# An antibody Fv against the RNA-binding protein Hfq

Target, Hfq: MSKNQLNLQDAFLNQVRKENVGVTIFLINGFQLKGFVKGFDNFTVILESEGKQHMIYKHAISTIIPQRPVNTYLAKGGNEENTPS

Starting Fv: VH: QVQLVQSGAEVKETGESLNISCKVSGNSFTEHQISWVRQMPGNGLEWMGRIELPKDTTNYRPSFQGHVTISADKSTSTAYLQWRSLKASDTAMYYCARGGGTLDLSKGKPSDPGIWGQGTMVTVSS VL: EIVMTQSPLTLPVTPGAPASISCRSSQSLVFVLGLNFLDWYLQKPGQSPQLLIYLASNRASGVPDRFSGSGSGTDFTLKISRVEAEDVGVYYCMQSKRLVDFGQGTRLEIK

A model of the two together, with the target as the first chain:
């Protein structure tokens, strides 16, 4: 079973959502969207920018770049250890 | 203000290599795409390809795939269009153009305006 | 490849009169957020192209309000309410939904 089936996409999206890390979403036509991930499912991402939410189909997305690095390896078991005290 | 400044006119012979440049000043170079557009004498505009930054992803019109190479140097904010072997049919004006950028989700405000370089005339004699 | 078809290809206009240029695409240009990825450019004689309208209907900075864009899907229009001598040149529509394609151009002339 390939590592891609370990829900790395979901782990990444969930981590940026939980940490409220801003993202830049690059679309397949080269334009970009900036905002905060508020939710997602298998086919869509909900992005909030300037108080408005937008549903973006994953097939229109090329790359998602977080404003700061997030630990997708720790999404498997270490998320709570990164919570600020 | 953003400016795209291209390298100077070139006079070349068939079979020679060529590298022309497009330096971007002003706003962040790494948040946009740089396209190259050909305009043959007396003709309209023809998109050749682009480089998307910061990803360094290139896309080419199929007719140019393998004939030209598009690249960028982020440290100098410069995009390049390169030929390994020029043909007489490469005689044209070449523009670089900045596109892409961030869409405003609230009301469809502009991405950064489509800003073009001044053009580089390439003349290829056989 | 999305085929972009402009009409007319040559447009003679009396100074002060309105002008209208049509652009049709072989596929819908609607994409993410319901936006139409269609731009209009003017190339004045001897100059680089300059952006007039982006995303179908938004005027670029510094473009006079006599220029307006409209349309959606596959059918788009650029209008000039009162043509001035400085408007002479070739007008191009351009799609950026899937790669990039230009229309053939419309040459606006003063008559």
């Amino acid at each position: 079973m390939s590592k891609n089936q370990l829900n790395l996409q979901d782990a990444f999206l969930n981590q940026v959502r939980k940490e409220n890390v801003g993202v830049t979403i690059f679309l397949i036509n080269g334009f970009q969207l900036k905002g905060f991930v508020k939710g997602f499912d298998n086919f869509t991402v909900i992005l909030e920018s300037e108080g408005k939410q937008h549903m973006i189909y994953k097939h229109a997305i090329s790359t998602i770049i977080p404003q700061r690095p997030v630990n997708t390896y720790l999404a498997k078991g270490g998320n709570e250890e990164n919570t600020p005290s | 203000q953003v400016q795209l400044v291209q390298s100077g006119a070139e006079v070349k012979e068939t079979g020679e290599s060529l590298n022309i440049s497009c330096k971007v000043s002003g706003n962040s170079f790494t948040e946009h795409q740089i396209s190259w557009v050909r305009q043959m004498p007396g003709n309209g505009l023809e998109w050749m390809g682009r480089i998307e930054l910061p990803k360094d992803t290139t896309n080419y019109r199929p007719s140019f795939q393998g004939h030209v190479t598009i690249s960028a140097d982020k440290s100098t904010s410069t995009a390049y269009l390169q030929w390994r072997s020029l043909k007489a049919s490469d005689t044209a004006m070449y523009y670089c153009a900045r596109g892409g950028g961030t869409l405003d989700l609230s009301k469809g405000k502009p991405s950064d305006p489509g800003i073009w370089g001044q053009g580089t005339m390439v003349t290829v004699s056989s | 490849e999305i085929v972009m078809t402009q009409s007319p290809l040559t447009l003679p206009v009396t100074p002060g009169a309105p002008a209208s240029i049509s652009c049709r695409s072989s596929q819908s240009l609607v994409f993410v957020l319901g936006l139409n990825f269609l731009d209009w450019y003017l190339q004045k004689p001897g100059q680089s192209p300059q952006l007039l309208i982006y995303l179908a209907s938004n005027r670029a900075s510094g473009v006079p309000d006599r220029f307006s864009g409209s349309g959606s899907g596959t059918d788009f229009t650029l209008k000039i309410s009162r043509v001035e001598a400085e408007d002479v040149g070739v007008y191009y529509c351009m799609q950026s939904k899937r790669l990039v394609d230009f229309g053939q151009g419309t040459r606006l002339e003063i008559k």

The site covered the Hfq strands around F26–K34, L47–I56 and T63–I65, with loop residues I28, N29 and E50 and helical A60. Binder residues carry H: (heavy) or L: (light), numbered sequentially along each chain; unprefixed residues belong to Hfq.

In the starting model, CDR-H3 paired its backbone with that of Q32, CDR-H2 lay against F26, and CDR-L1 covered L27–N29. All structures and outcomes here came from computation, not from experiment.

## The heavy-chain loops and the F26–K34 hairpin

Trial 1, Q to L at position H:33, scored level with the start and was not kept. Leucine still touched G30 but could not replace the glutamine's hydrogen bonds to the N29 and G30 backbone. A new hydrogen bond from H:T102 to Q32 may have compensated.

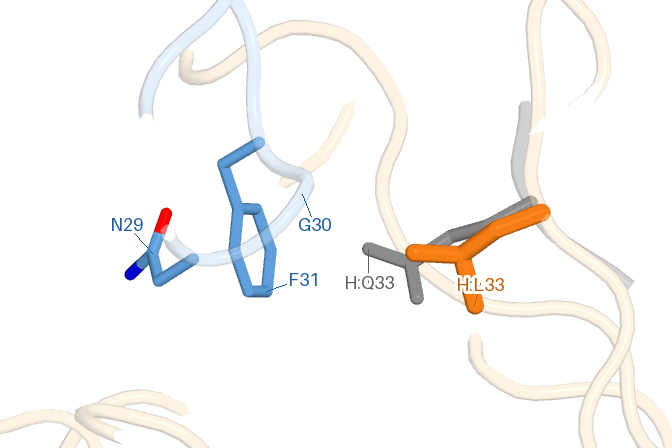
Q to L at H:33 beside N29, G30 and F31, with the old side chain gray, the new one orange and target residues blue. These views use one predicted model apiece and draw its polar contacts as dashes; the text counts only contacts that most of the models share.

In trial 2, K to L at position H:55 was predicted to stabilize the complex, giving a new best design so far. Leucine gave up the lysine's hydrogen bond to S62, kept F26 and T63, and reached I65. This largely nonpolar patch probably suited an uncharged side chain better.

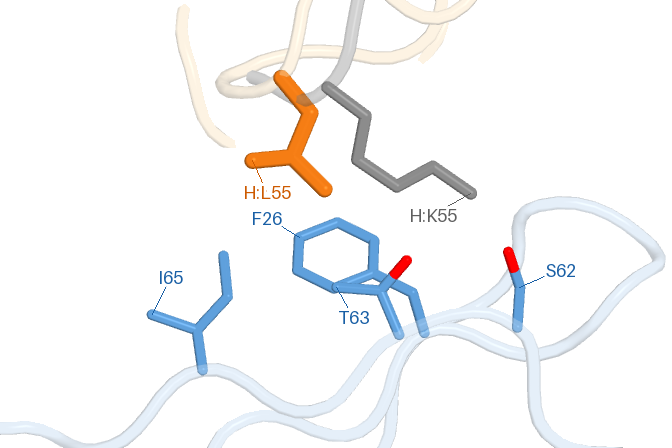
K to L at H:55, with F26, S62, T63 and I65.

Trial 3 combined G to F at position H:100 with F to D at position L:31, and scored far below the best design so far. The glycine had grazed G30 and F31, while L:F31 had rested against I28, N29 and A60. The variant could not be placed reliably, so crowding and charge burial were both plausible but unresolved causes.

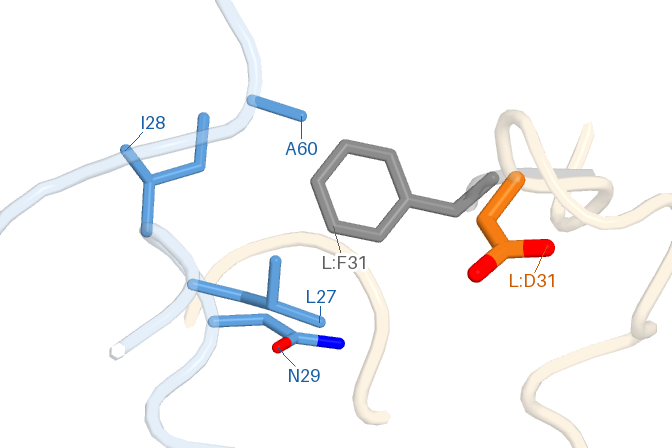
F to D at L:31, overlaid on the earlier pose, with L27, I28, N29 and A60.

G to N at position H:101, in trial 4, was predicted to be strongly deleterious. Asparagine met F31, but the glycine's main-chain hydrogen bond with Q32 disappeared, and H:L55 left F26. The backbone pairing may have required glycine's small size or flexibility.

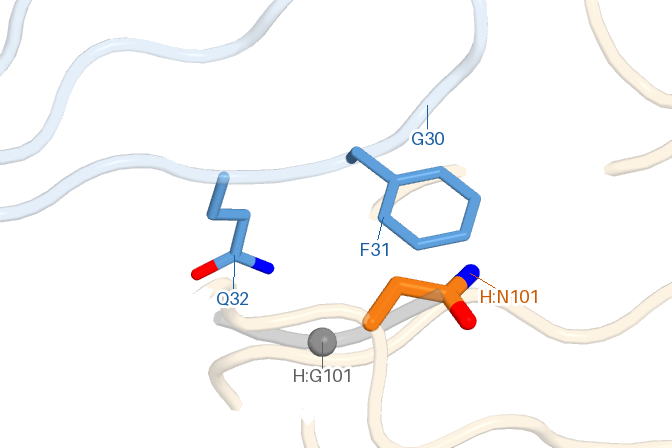
G to N at H:101, with G30, F31 and Q32.

## Around N29 and H54

Trial 5, R to K at position H:50, was predicted to be neutral and was not carried forward. Arginine had only skimmed I28–G30, whereas lysine donated a hydrogen bond to the N29 backbone. That bond may merely have repaid the cost of displacing water.

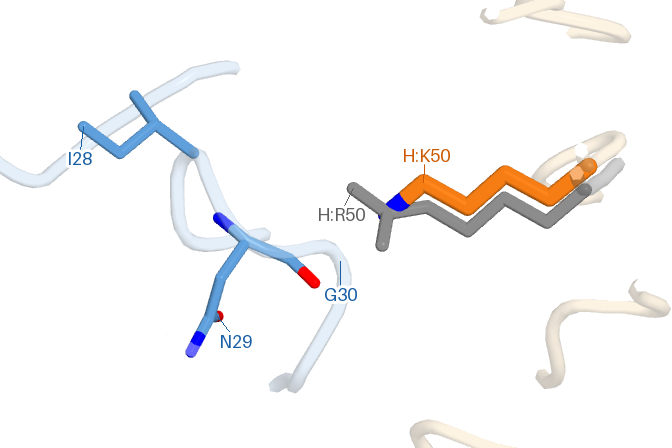
R to K at H:50, with I28, N29 and G30.

With L to S at position H:105, trial 6 scored about even with the best design so far, so leucine stayed. Its contacts with L33, S49 and H54 gave way to faint ones with K52 and H54. L:L33 now reached the target's L33, perhaps offsetting the loss.

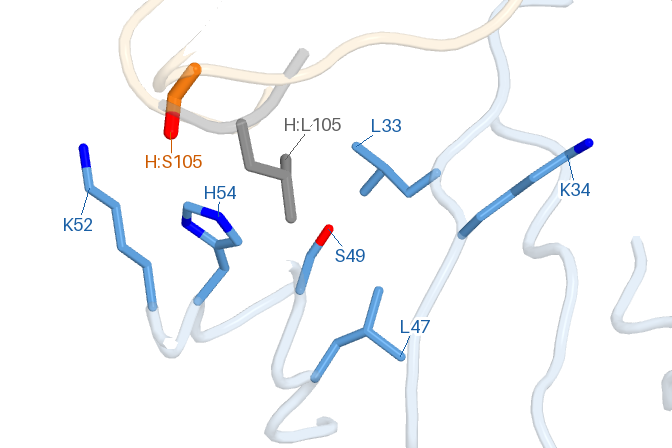
L to S at H:105, with L33, S49, K52 and H54.

In trial 7, K to A at position L:97 was predicted to destabilize the complex. Both residues hardly reached N29, so local contacts did not explain the result. Elsewhere, H:L55 lost F26 and L:V32 lost L27, suggesting an indirect effect.

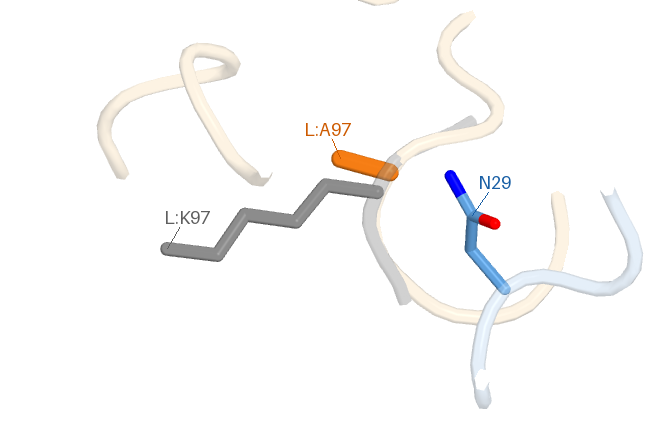
K to A at L:97, with N29.

## CDR-H3 beside Q32

Trial 8, G to L at position H:100, scored far below the best design so far. Leucine found no lasting contact where glycine had skirted G30 and F31. The pose shifted: H:G101 and H:E31 lost their hydrogen bonds to Q32, and H:L105 paired with its backbone. There was probably no room for a bulky side chain in the original arrangement.

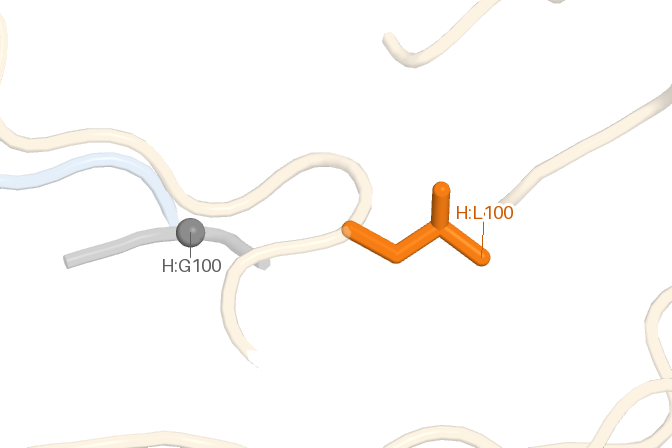
G to L at H:100, with the old binder overlaid on the new pose.

G to R at position H:101 was predicted to be deleterious in trial 9. Arginine only brushed F31 and Q32. As with asparagine, the backbone bond to Q32 and the contact between H:L55 and F26 were lost, again suggesting a need for glycine.

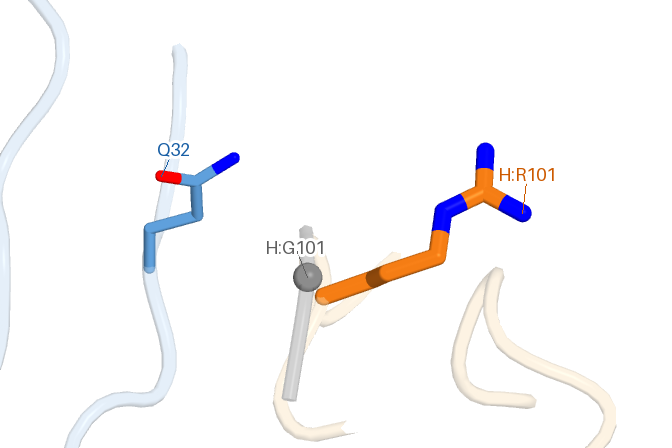
G to R at H:101, with Q32.

## CDR-L1 and CDR-H1

Trial 10, F to L at position L:31, scored above the best design so far and replaced it. Leucine retained I28, N29 and A60 and added L27, while L:L33 gained I56. A branched aliphatic side chain apparently fitted this nonpolar surface better than a flat ring.

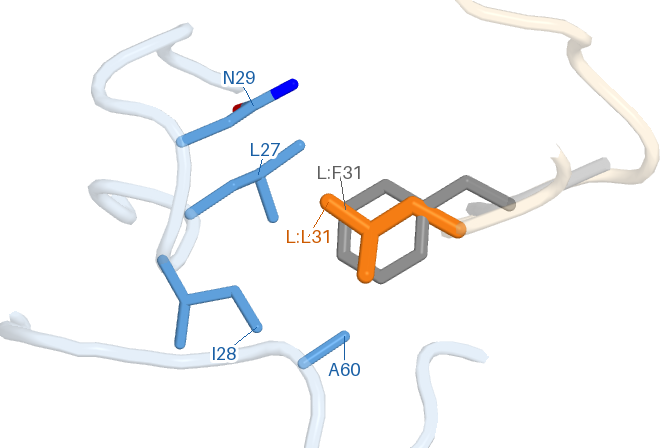
F to L at L:31, with L27, I28, N29 and A60.

In trial 11, H to Y at position H:32 was predicted to be neutral and was dropped. Neither ring made a consistent contact with Hfq.

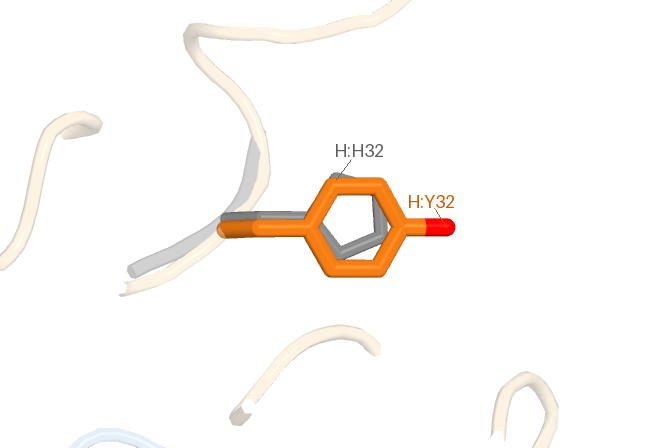
H to Y at H:32.

Trial 12, S to N at position H:28, scored on a par with the best design so far, and serine was retained. Neither small polar residue engaged the target steadily.

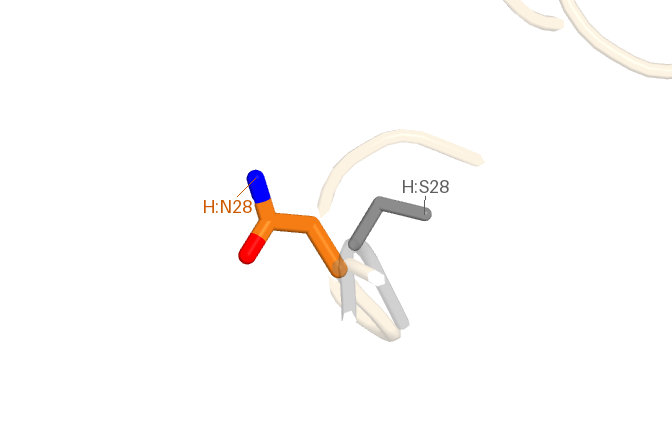
S to N at H:28.

## The strand surfaces around F26, L33 and I56

L to W at position H:55, in trial 13, was predicted to destabilize the complex. Tryptophan kept F26 and exchanged T63 for I65, but H:P54 lost F26 and L:L33 lost I56. The large indole may have displaced its neighbor, suggesting that size mattered as well as hydrophobicity.

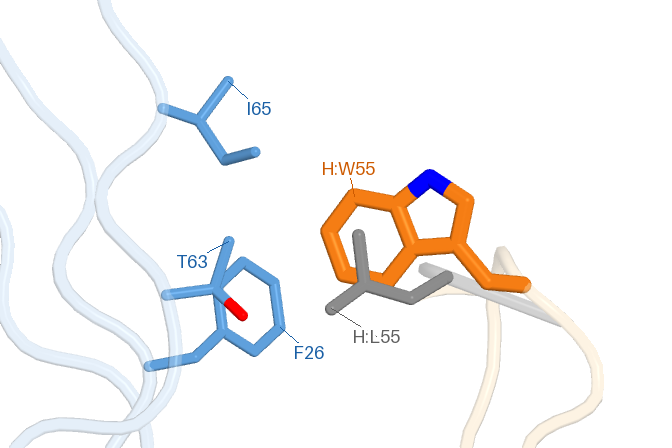
L to W at H:55, with F26, T63 and I65.

Trial 14, L to Q at position L:33, was predicted to be neutral and was not adopted. Glutamine lost I56 but stayed against H54 and formed a hydrogen bond with it, seemingly an even trade.

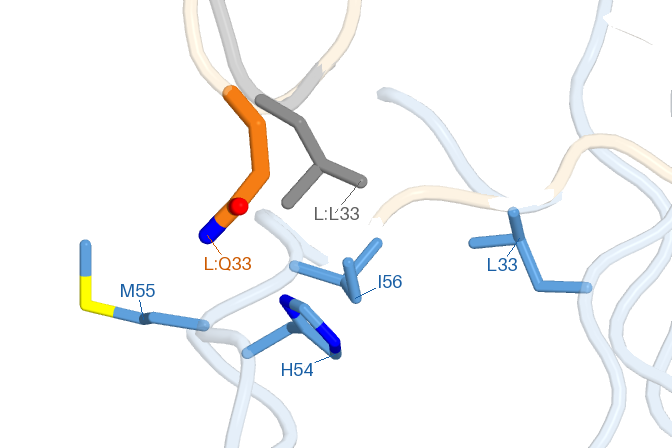
L to Q at L:33, with target residues L33, H54, M55 and I56.

Trial 15 paired L to I at position H:103 with G to L at position H:108; together they were predicted to be beneficial, and both were carried forward. Isoleucine preserved the contacts with F31 and L33 and the backbone bond to Q32. Neither residue at H:108 touched Hfq consistently.

Nearby, H:P110 gained F31, H:T102 gained Q32, and L:L33 took over the target's L33 from H:L105. The loop may have settled differently, but neither mutation could be credited alone.

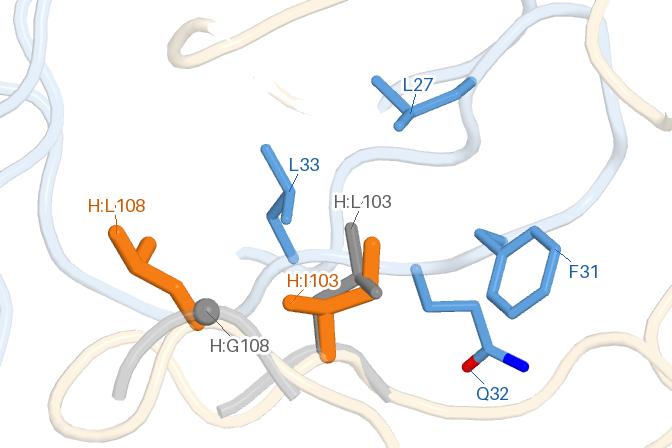
L to I at H:103 and G to L at H:108, with L27, F31, Q32 and L33.

In trial 16, L to F at position L:31 scored below the best design so far. The restored ring kept I28, N29 and A60 but lost L27, and H:Q33 lost its hydrogen bond to N29. This mirrored trial 10 and supported the inference that leucine fitted better.

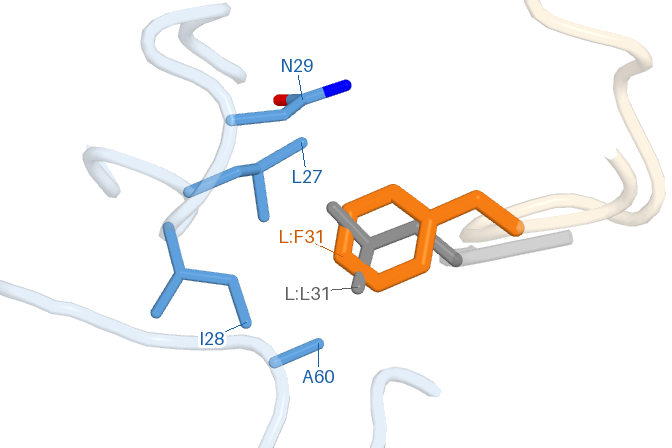
L to F at L:31, with L27, I28, N29 and A60.

Trial 17, L to V at position L:33, was predicted to be deleterious. Valine exchanged the target's L33, H54 and I56 for Y57 and a main-chain hydrogen bond with M55, while L:L31 lost L27. The shorter side chain may have drawn CDR-L1 into a less favorable position, despite new contacts by its neighbors.

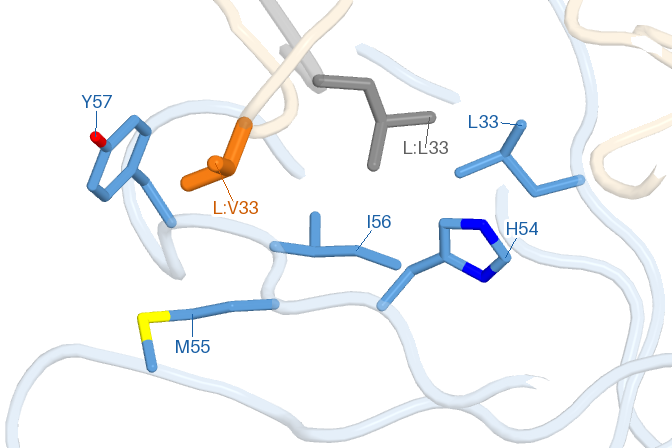
L to V at L:33, with target residues L33, H54, M55, I56 and Y57.

## The whole interface

The best design overall came from trial 15. It carried H:L55, H:I103, H:L108 and L:L31, scored far above the start, and had a confidently predicted interface.

Final Fv: VH: QVQLVQSGAEVKETGESLNISCKVSGNSFTEHQISWVRQMPGNGLEWMGRIELPLDTTNYRPSFQGHVTISADKSTSTAYLQWRSLKASDTAMYYCARGGGTIDLSKLKPSDPGIWGQGTMVTVSS VL: EIVMTQSPLTLPVTPGAPASISCRSSQSLVLVLGLNFLDWYLQKPGQSPQLLIYLASNRASGVPDRFSGSGSGTDFTLKISRVEAEDVGVYYCMQSKRLVDFGQGTRLEIK

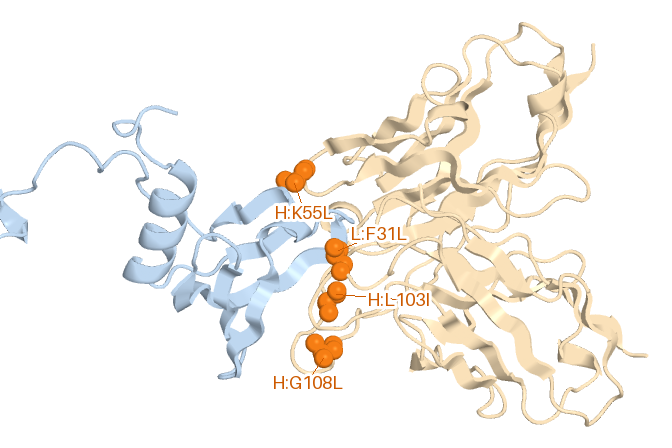
The final complex, with Hfq pale blue, the binder pale orange and side chains that differ from the start as orange spheres.

The predictions favored a binder that paired its CDR-H3 backbone with Q32 through H:101 and H:103, with glycine at H:100 and H:101 and an aliphatic side chain at H:103 over F31 and L33. Isoleucine there was tested only together with H:L108. On either side, they favored leucine at H:55 against F26 and T63, and at L:31 against L27–N29 and A60. Position L:33 accepted leucine or glutamine, both long enough to reach H54.

New hydrogen bonds alone brought no predicted gain. The changes to avoid, by these predictions, were larger residues in place of H:G100 or H:G101, tryptophan at H:55, phenylalanine at L:31, and shortening L:33 to valine or L:97 to alanine.